Nanobody substitutions against a ribosomal subunit interface protein

The nanobody covered two helical stretches of the ribosomal subunit interface protein and the loops beside them. This surface offered a tyrosine and a histidine to pack against, set among acidic side chains and a few basic ones.

Target sequence: MVFMNIEIRTDKNIHNSERLITYVRAELTQEFQRHSERITHFSVHFSDENGDKGGDKDIHCMIEARPSGLKPVAVHHKAGNIDASIHGAIEKLKRSLEHTFEKKEHPRGGQPEFIDDEV

Starting nanobody: QVQLQESGGGLVQAGGSLRLSCAASERTYIFNAMGWYRQAPGKEREFVATIISIGLTDYADSVKGRFTISRDNAKNTVYLQMNSLKPEDTAVYYCAARLRTRSGSTYYWGQGTQVTVSS

Predicted complex (target, then binder):
């Protein structure tokens, strides 16, 4: 069984409960389980950009993933509630990671040993 | 085909109460999240409340303490108890649900139910 380390932080305007932490860990584990051999660390941060009076709730979720041997990938998503903010961020992260992994597996051109991996 | 049907809207005096219900046509799935959004004339649709399958709830600041969301997972039904209603709560209320599939999340919306709060 591969262990994923998931750190979760909130700013002062968001109630940080054991249930929220458990939920976020479960969602990330479920969504990224197939990548667990390549990604062992996630950092999640929630903030309420409109924590002051006068505005609608605007929850900002940032997720940073640290794939083994690759640069970290970070995404951001804003939504009116926590569930929507993390799931929007998860979808962005999935697309970004798929692009990163596909680029690694499918180098450009017909000169494979000559081709720069950073094209 | 999943369809969401809201009921319980209507006309009520300020300070009064209404209870909205939203039932899914399909009962073979437990939605990962269900919730309510609202849209007043000339305004953008805004988040009201959400509840995820493990019971975690989230509310817009404008309705905290007045509205209570609950759900019956066996029926895929979500409820919104609205107390101490104000004229600014006047809007079309939309039910929303999120279902996680193997390829990601799918979102469903109801057609809406009108809530009108008179002074």
């Amino acid at each position: 069984m591969v262990f994923m380390n998931i750190e979760i932080r909130t700013d002062k305007n968001i109630h940080n409960s054991e249930r929220l932490i458990t939920y976020v860990r479960a969602e990330l584990t479920q969504e990224f389980q197939r990548h667990s051999e390549r990604i062992t660390h996630f950092s999640v941060h929630f903030s309420d950009e409109n924590g002051d009076k006068g505005g609608d709730k605007d929850i900002h979720c940032m997720i940073e993933a640290r794939p083994s041997g690759l640069k970290p990938v970070a995404v951001h998503h804003k939504a009116g509630n926590i569930d929507a903010s993390i799931h929007g961020a998860i979808e962005k992260l999935k697309r970004s990671l798929e692009h990163t992994f596909e680029k690694k597996e499918h180098p450009r051109g017909g000169q494979p040993e000559f081709i720069d991996d950073e094209v | 085909q999943v369809q969401l049907q809201e009921s319980g809207g209507g006309l009520v005096q300020a300070g009064g109460s209404l209870r909205l219900s939203c039932a899914a046509s399909e009962r073979t799935y437990i939605f990962n999240a269900m919730g309510w959004y609202r849209q007043a004339p000339g305004k953008e649709r805004e988040f009201v409340a959400t509840i995820i399958s493990i019971g975690l709830t989230d509310y817009a600041d404008s309705v905290k303490g007045r509205f209570t969301i609950s759900r019956d997972n066996a029926k895929n039904t979500v409820y919104l108890q609205m107390n101490s209603l104000k004229p600014e709560d006047t809007a079309v209320y939309y039910c929303a649900a999120r279902l996680r599939t193997r390829s990601g999340s799918t979102y469903y919306w109801g057609q809406g139910t009108q809530v009108t709060v008179s002074s």

All structures and changes in binding came from calculation, not experiment. Numbering runs sequentially along each chain, without an antibody scheme. Every substitution was in the nanobody, and each variant was built on and compared with the baseline, the best design up to that point.

Asn32→Ile in CDR1 with Ser53→Asn in CDR2 gave a large predicted gain. Neither original residue had a steady contact; Ile32 only grazed target Tyr23, Glu27 and Asp83, and Asn53 stayed free. The benefit may have been indirect, since binder Ala33 now met target Asp83 and binder Arg100 paired with target Glu27. Both substitutions entered the baseline.

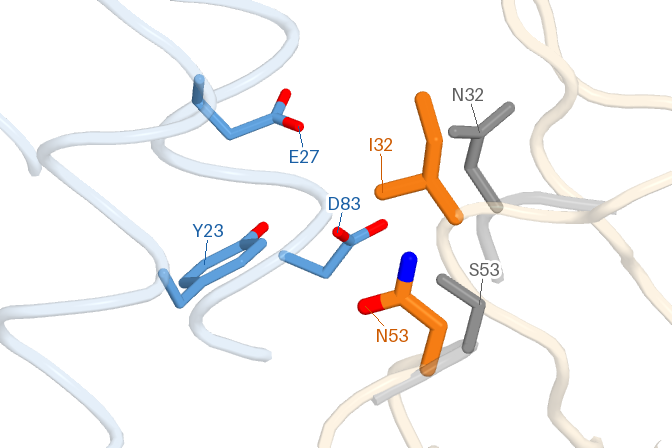
Asn32→Ile and Ser53→Asn, old side chains gray and new orange, with target Tyr23, Glu27 and Asp83 in blue. Only one of the repeated predictions is pictured each time, with dashes for its possible hydrogen bonds; a bond that most other predictions lack is treated as absent in the text.

Ile52→Arg with Ile54→Thr, both in CDR2, was strongly disfavored by the calculation. Both isoleucines had rested on target Tyr23, and Ile54 also on target Arg19 and Thr22. No reliable pose emerged, perhaps because charged and polar groups made poor covers for the aromatic ring.

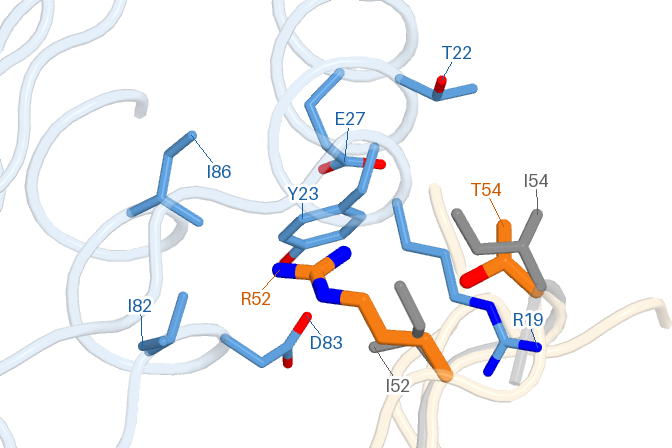
Ile52→Arg and Ile54→Thr laid onto the earlier pose, with target Arg19, Thr22 and Tyr23.

Arg98→Lys in CDR3 made predicted binding much weaker. Like arginine, lysine hydrogen-bonded to target Tyr23, formed salt bridges with Glu27 and Asp83, and lay against His87, so these contacts did not explain the loss. Arginine's broad, flat guanidinium may have fitted better than a compact amine.

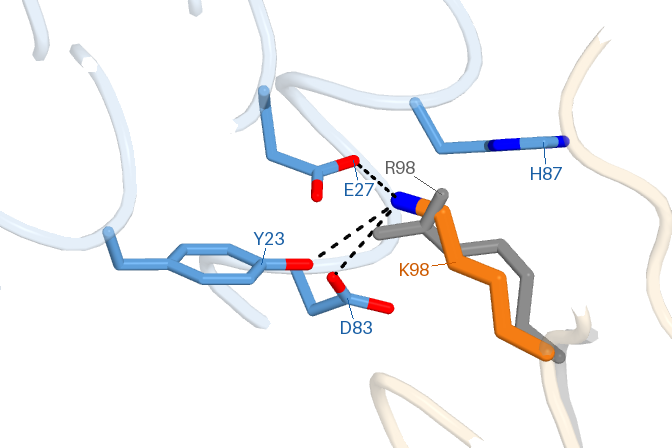
Arg98→Lys among target Tyr23, Glu27, Asp83 and His87.

Asp58→Gln in CDR2 left predicted binding about the same and was not kept. Glutamine preserved the packing on target Asn81 and the hydrogen bond to the Ile82 backbone, suggesting that this bond mattered more than a negative charge.

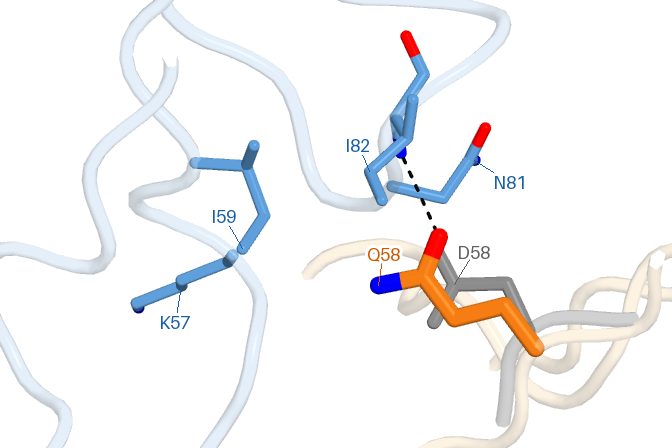
Asp58→Gln beside target Lys57, Asn81 and Ile82.

Ile54→Val, combined with Arg100→Lys, Ser103→Arg and Ser105→Ile in CDR3, brought a large predicted loss. Arg100 had bridged target Glu27 and Glu31, Ser103 had made a backbone hydrogen bond with target Lys94, and Ser105 had bonded to target His87. The variant could not be placed with confidence, and no single cause could be isolated.

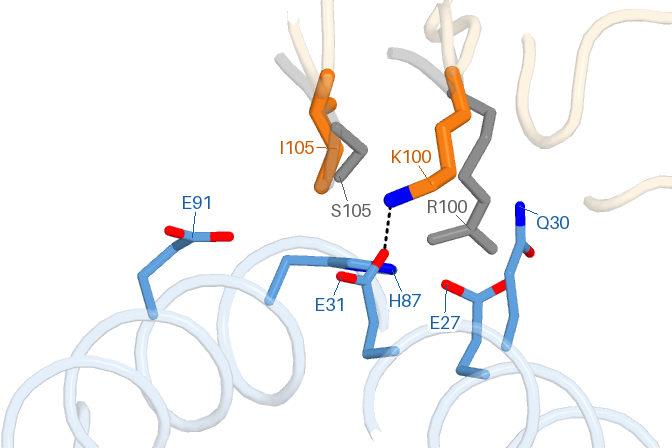
Arg100→Lys and Ser105→Ile with target Glu27, Glu31 and His87.

Ile32→Ala with Ile54→Ser was predicted to diminish binding sharply. There was no dependable pose to inspect, but both substitutions removed hydrophobic bulk near target Tyr23, which plausibly left that helix poorly covered.

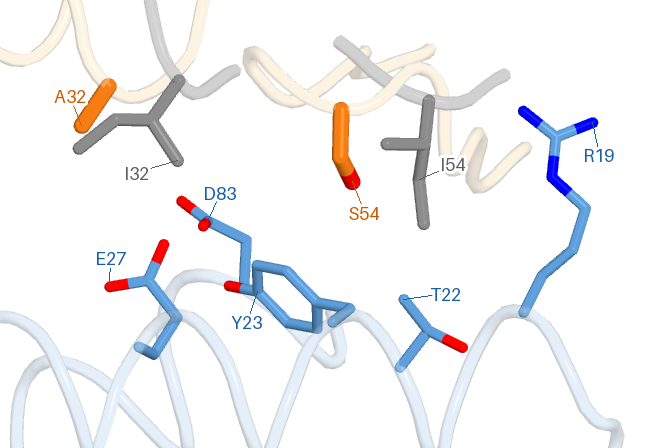
Ile32→Ala and Ile54→Ser near target Arg19, Tyr23 and Asp83.

The calculation heavily disfavored the combination of Ile52→Val, Asp58→Arg, Arg98→Asn and Arg100→Lys. Its binding mode was uncertain. Removing the positive charge between target Glu27 and Asp83 was one likely cost, and adding one near target Lys57 may have been another.

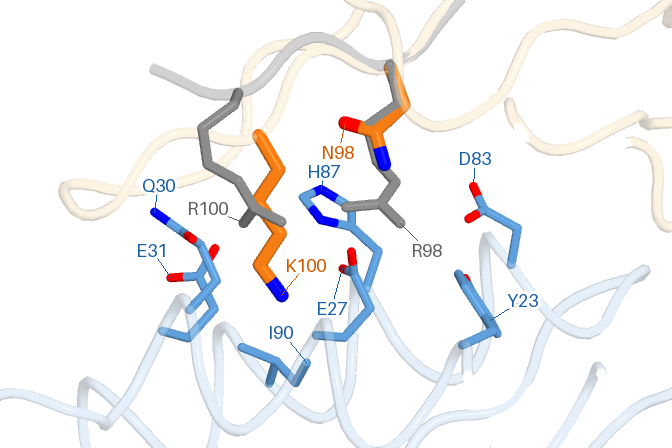
Arg98→Asn and Arg100→Lys superimposed on the earlier pose, with target Glu27, Glu31 and Asp83.

With Arg98→Asn and Ser105→His, predicted binding was far weaker. Both original residues had touched target His87, and no convincing complex formed without them. Short, neutral asparagine could not replace arginine's salt bridges, though the bulkier histidine may also have contributed.

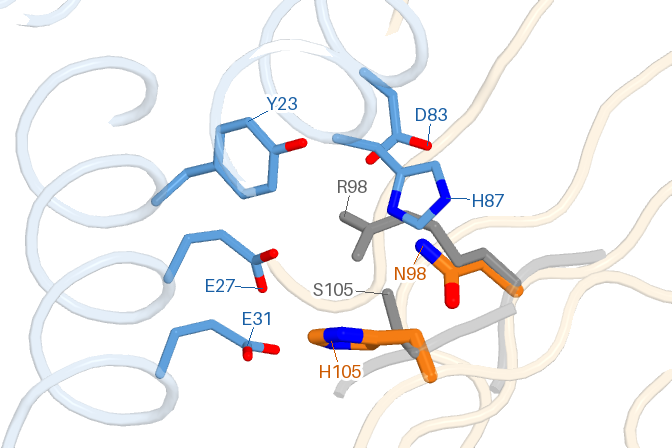
Arg98→Asn and Ser105→His laid onto the earlier pose, with target Glu27, Asp83 and His87.

Ile54→Val with Ser105→Gln produced a large predicted loss. Valine gave up isoleucine's packing on target Arg19, Thr22 and Tyr23 for a backbone hydrogen bond to Arg19. Glutamine kept the bond to target His87 and added one to Glu31, while binder Ser103 lost its bond to target Lys94. The added polar contacts apparently did not repay what was disturbed.

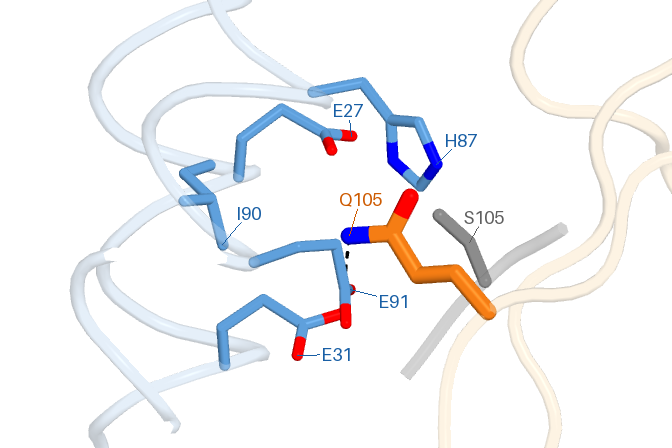
Ser105→Gln with target Glu31 and His87.

Ala33→Asn in CDR1, together with Ser105→Asn, was strongly disfavored by the calculation. Alanine had sat against target Asp83 and serine had bonded to target His87. The larger amides may have crowded these sites, but no trustworthy pose was available to check.

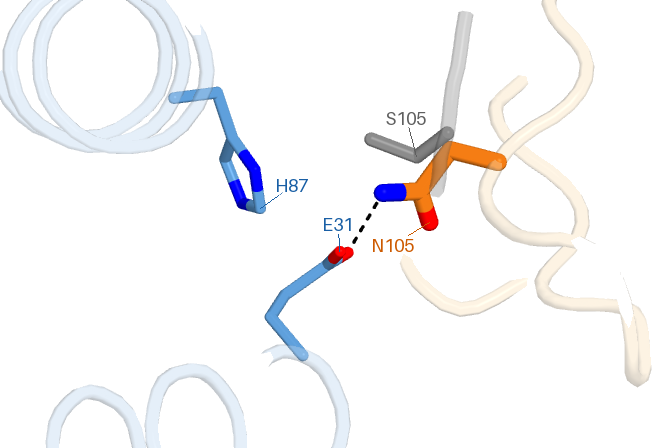
Ser105→Asn beside target Glu31 and His87.

Ile54→Leu with Gly104→Ile in CDR3 made little difference to predicted binding, and the baseline stood. Leucine still covered target Thr22 and Tyr23, as might be expected of a similarly sized hydrophobe. Gly104 had only skimmed target Glu31 and Lys94, and isoleucine there found no lasting partner.

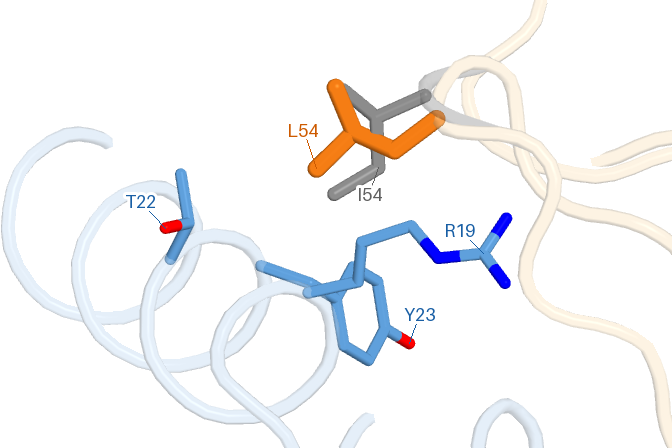
Ile54→Leu with target Arg19, Thr22 and Tyr23.

Ile54→Leu with Asp58→Glu was about neutral in the calculation and was not retained. Leucine behaved as before, and glutamate, despite its extra length, preserved the hydrogen bond to the backbone of target Ile82.

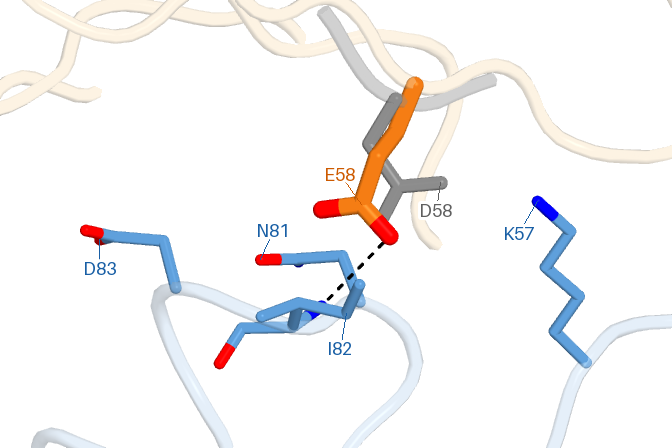
Asp58→Glu near target Lys57, Asn81 and Ile82.

Arg98→His was predicted to diminish binding greatly. Histidine still lay against target His87 and hydrogen-bonded to Asp83, but both salt bridges and the bond to Tyr23 disappeared. A shorter, mostly uncharged side chain seemed a poor match for this acidic site.

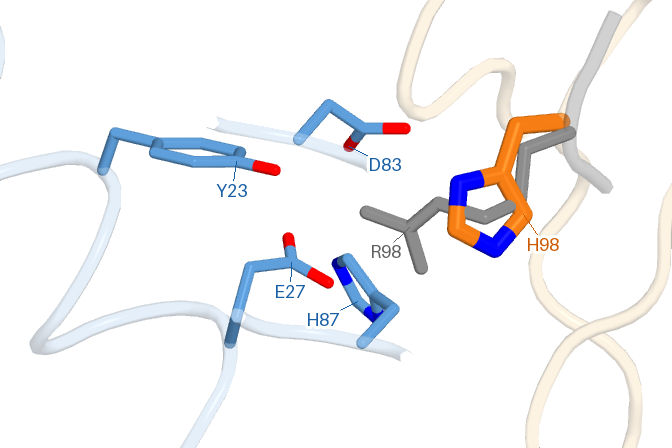
Arg98→His among target Tyr23, Glu27, Asp83 and His87.

Ala33→Ser made predicted binding stronger and joined the baseline. The added hydroxyl turned simple packing against target Asp83 into a hydrogen bond, probably satisfying the carboxylate at little cost in space. Binder Ile52 also regained contact with that aspartate, and binder Tyr107 bonded to the backbone of target Ala84.

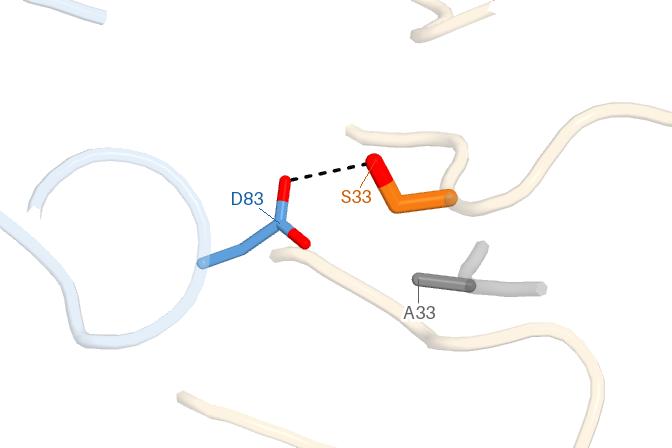
Ala33→Ser beside target Asp83.

Asp58→Ser with Gly104→Tyr gave a predicted loss. In this baseline Asp58 had held both a salt bridge to target Lys57 and the bond to the Ile82 backbone, and serine made neither. Tyrosine, like glycine, merely brushed the target, so the shortened residue 58 was the likelier cause.

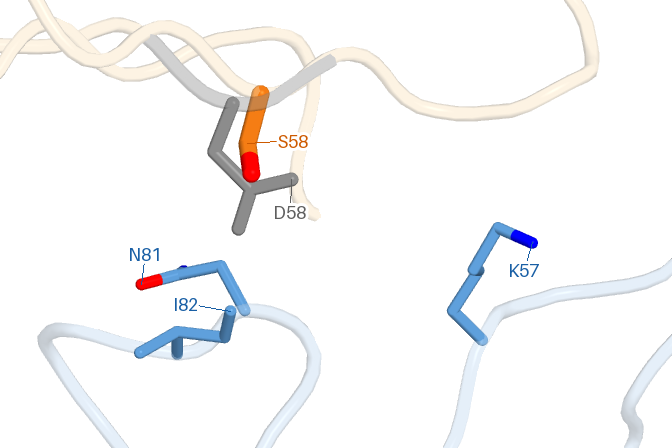
Asp58→Ser with target Lys57, Asn81 and Ile82.

Ser33→Tyr plus Ile54→Leu, Gly55→Asp and Leu56→Gln in CDR2 left predicted binding much weaker, with no reliable pose. Gly55 had made a backbone hydrogen bond with target Arg19, and Leu56 had leaned on target Arg19 and Leu20. Since Leu54 had been tolerated, suspicion fell on the bulky ring at 33, the lost glycine flexibility or the polar residue at 56.

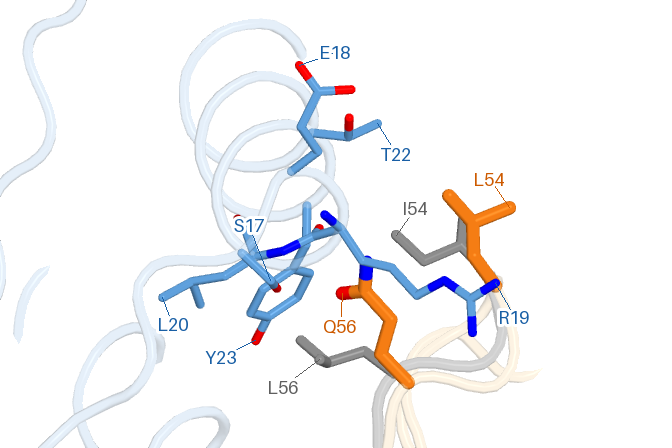
Ile54→Leu and Leu56→Gln superimposed on the earlier pose, with target Arg19, Leu20 and Tyr23.

Ile52→Leu and Ile54→Val, with Ser105→Thr and Tyr107→Leu in CDR3, were predicted to boost binding, and all were carried forward. Leu52 kept the packing on target Tyr23 and Asp83, Val54 this time nestled against target Arg19 and Tyr23, and binder Asn53 joined them on the ring. CDR3 gave up contacts: Thr105 lost the bond to target His87, Leu107 lost tyrosine's hold on target Asp83, Ala84 and His87, and binder Arg98 released target Tyr23 and Glu27. A better CDR2 fit may have outweighed this, but the contacts did not settle it. Val54 had also appeared in disfavored variants, so its effect may depend on its partners.

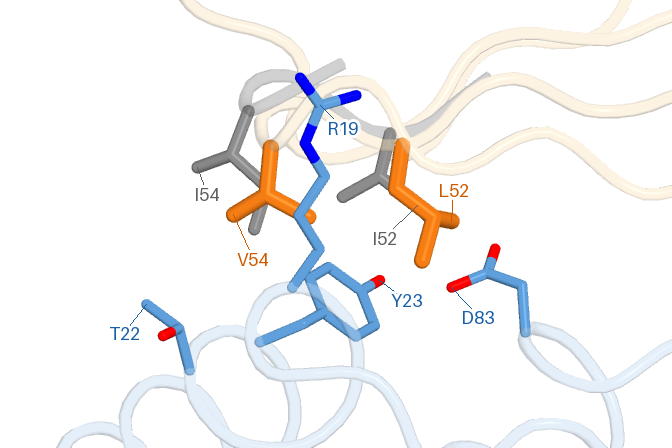
Ile52→Leu and Ile54→Val with target Arg19, Tyr23 and Asp83.

Asp58→Glu with Thr106→Val in CDR3 left predicted binding essentially unchanged and was not adopted. Glutamate lost the salt bridge to target Lys57, but kept the Ile82 backbone bond and lay against Asn81 and Ile82. Binder residue 106 had no steady contact in either form.

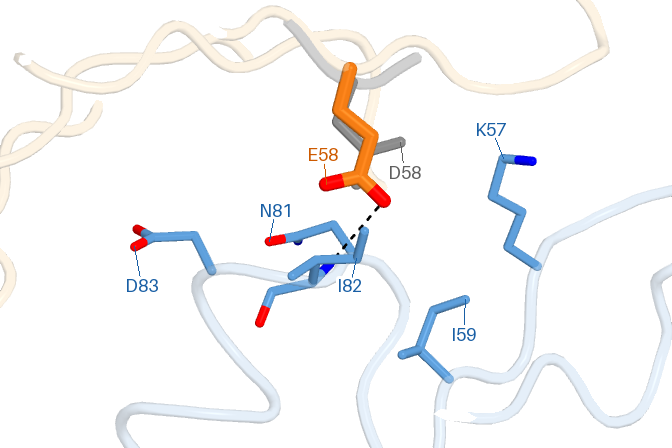
Asp58→Glu beside target Lys57, Asn81 and Ile82.

The best design overall carried Asn32→Ile, Ala33→Ser, Ile52→Leu, Ser53→Asn, Ile54→Val, Ser105→Thr and Tyr107→Leu. Its predicted binding was far stronger than that of the starting nanobody, and its interface was modelled with confidence.

Final nanobody: QVQLQESGGGLVQAGGSLRLSCAASERTYIFISMGWYRQAPGKEREFVATILNVGLTDYADSVKGRFTISRDNAKNTVYLQMNSLKPEDTAVYYCAARLRTRSGTTLYWGQGTQVTVSS

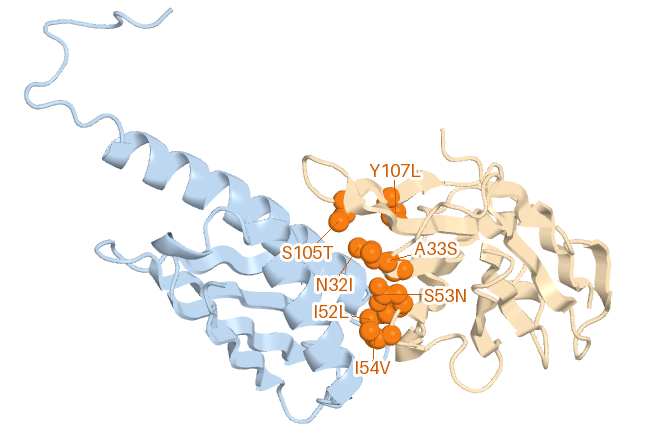
The final complex, with the target pale blue, the binder pale orange and side chains that differ from the start as orange spheres.

For this target, the predictions favor arginine at binder position 98, against target Asp83 and His87, and a small hydrogen-bond donor, serine, at binder position 33. Single substitutions support both. They also favor aliphatic residues at binder positions 52, 54 and 56 over target Arg19, Leu20 and Tyr23, and the pair Ile32 and Asn53, though that evidence comes from combined changes. Binder position 58 appears to need an acceptor that reaches the backbone of target Ile82, with aspartate, glutamate and glutamine all serving. Binder Arg100, facing target Glu27 and Glu31, is worth keeping, although it was never changed alone; framework Tyr37 and Phe47 held target Asn81 and went untested. The predictions argue against replacing binder Arg98, even with lysine, and more tentatively against bulk at 33, a short side chain at 58, and polar or charged residues at 52, 54 and 56.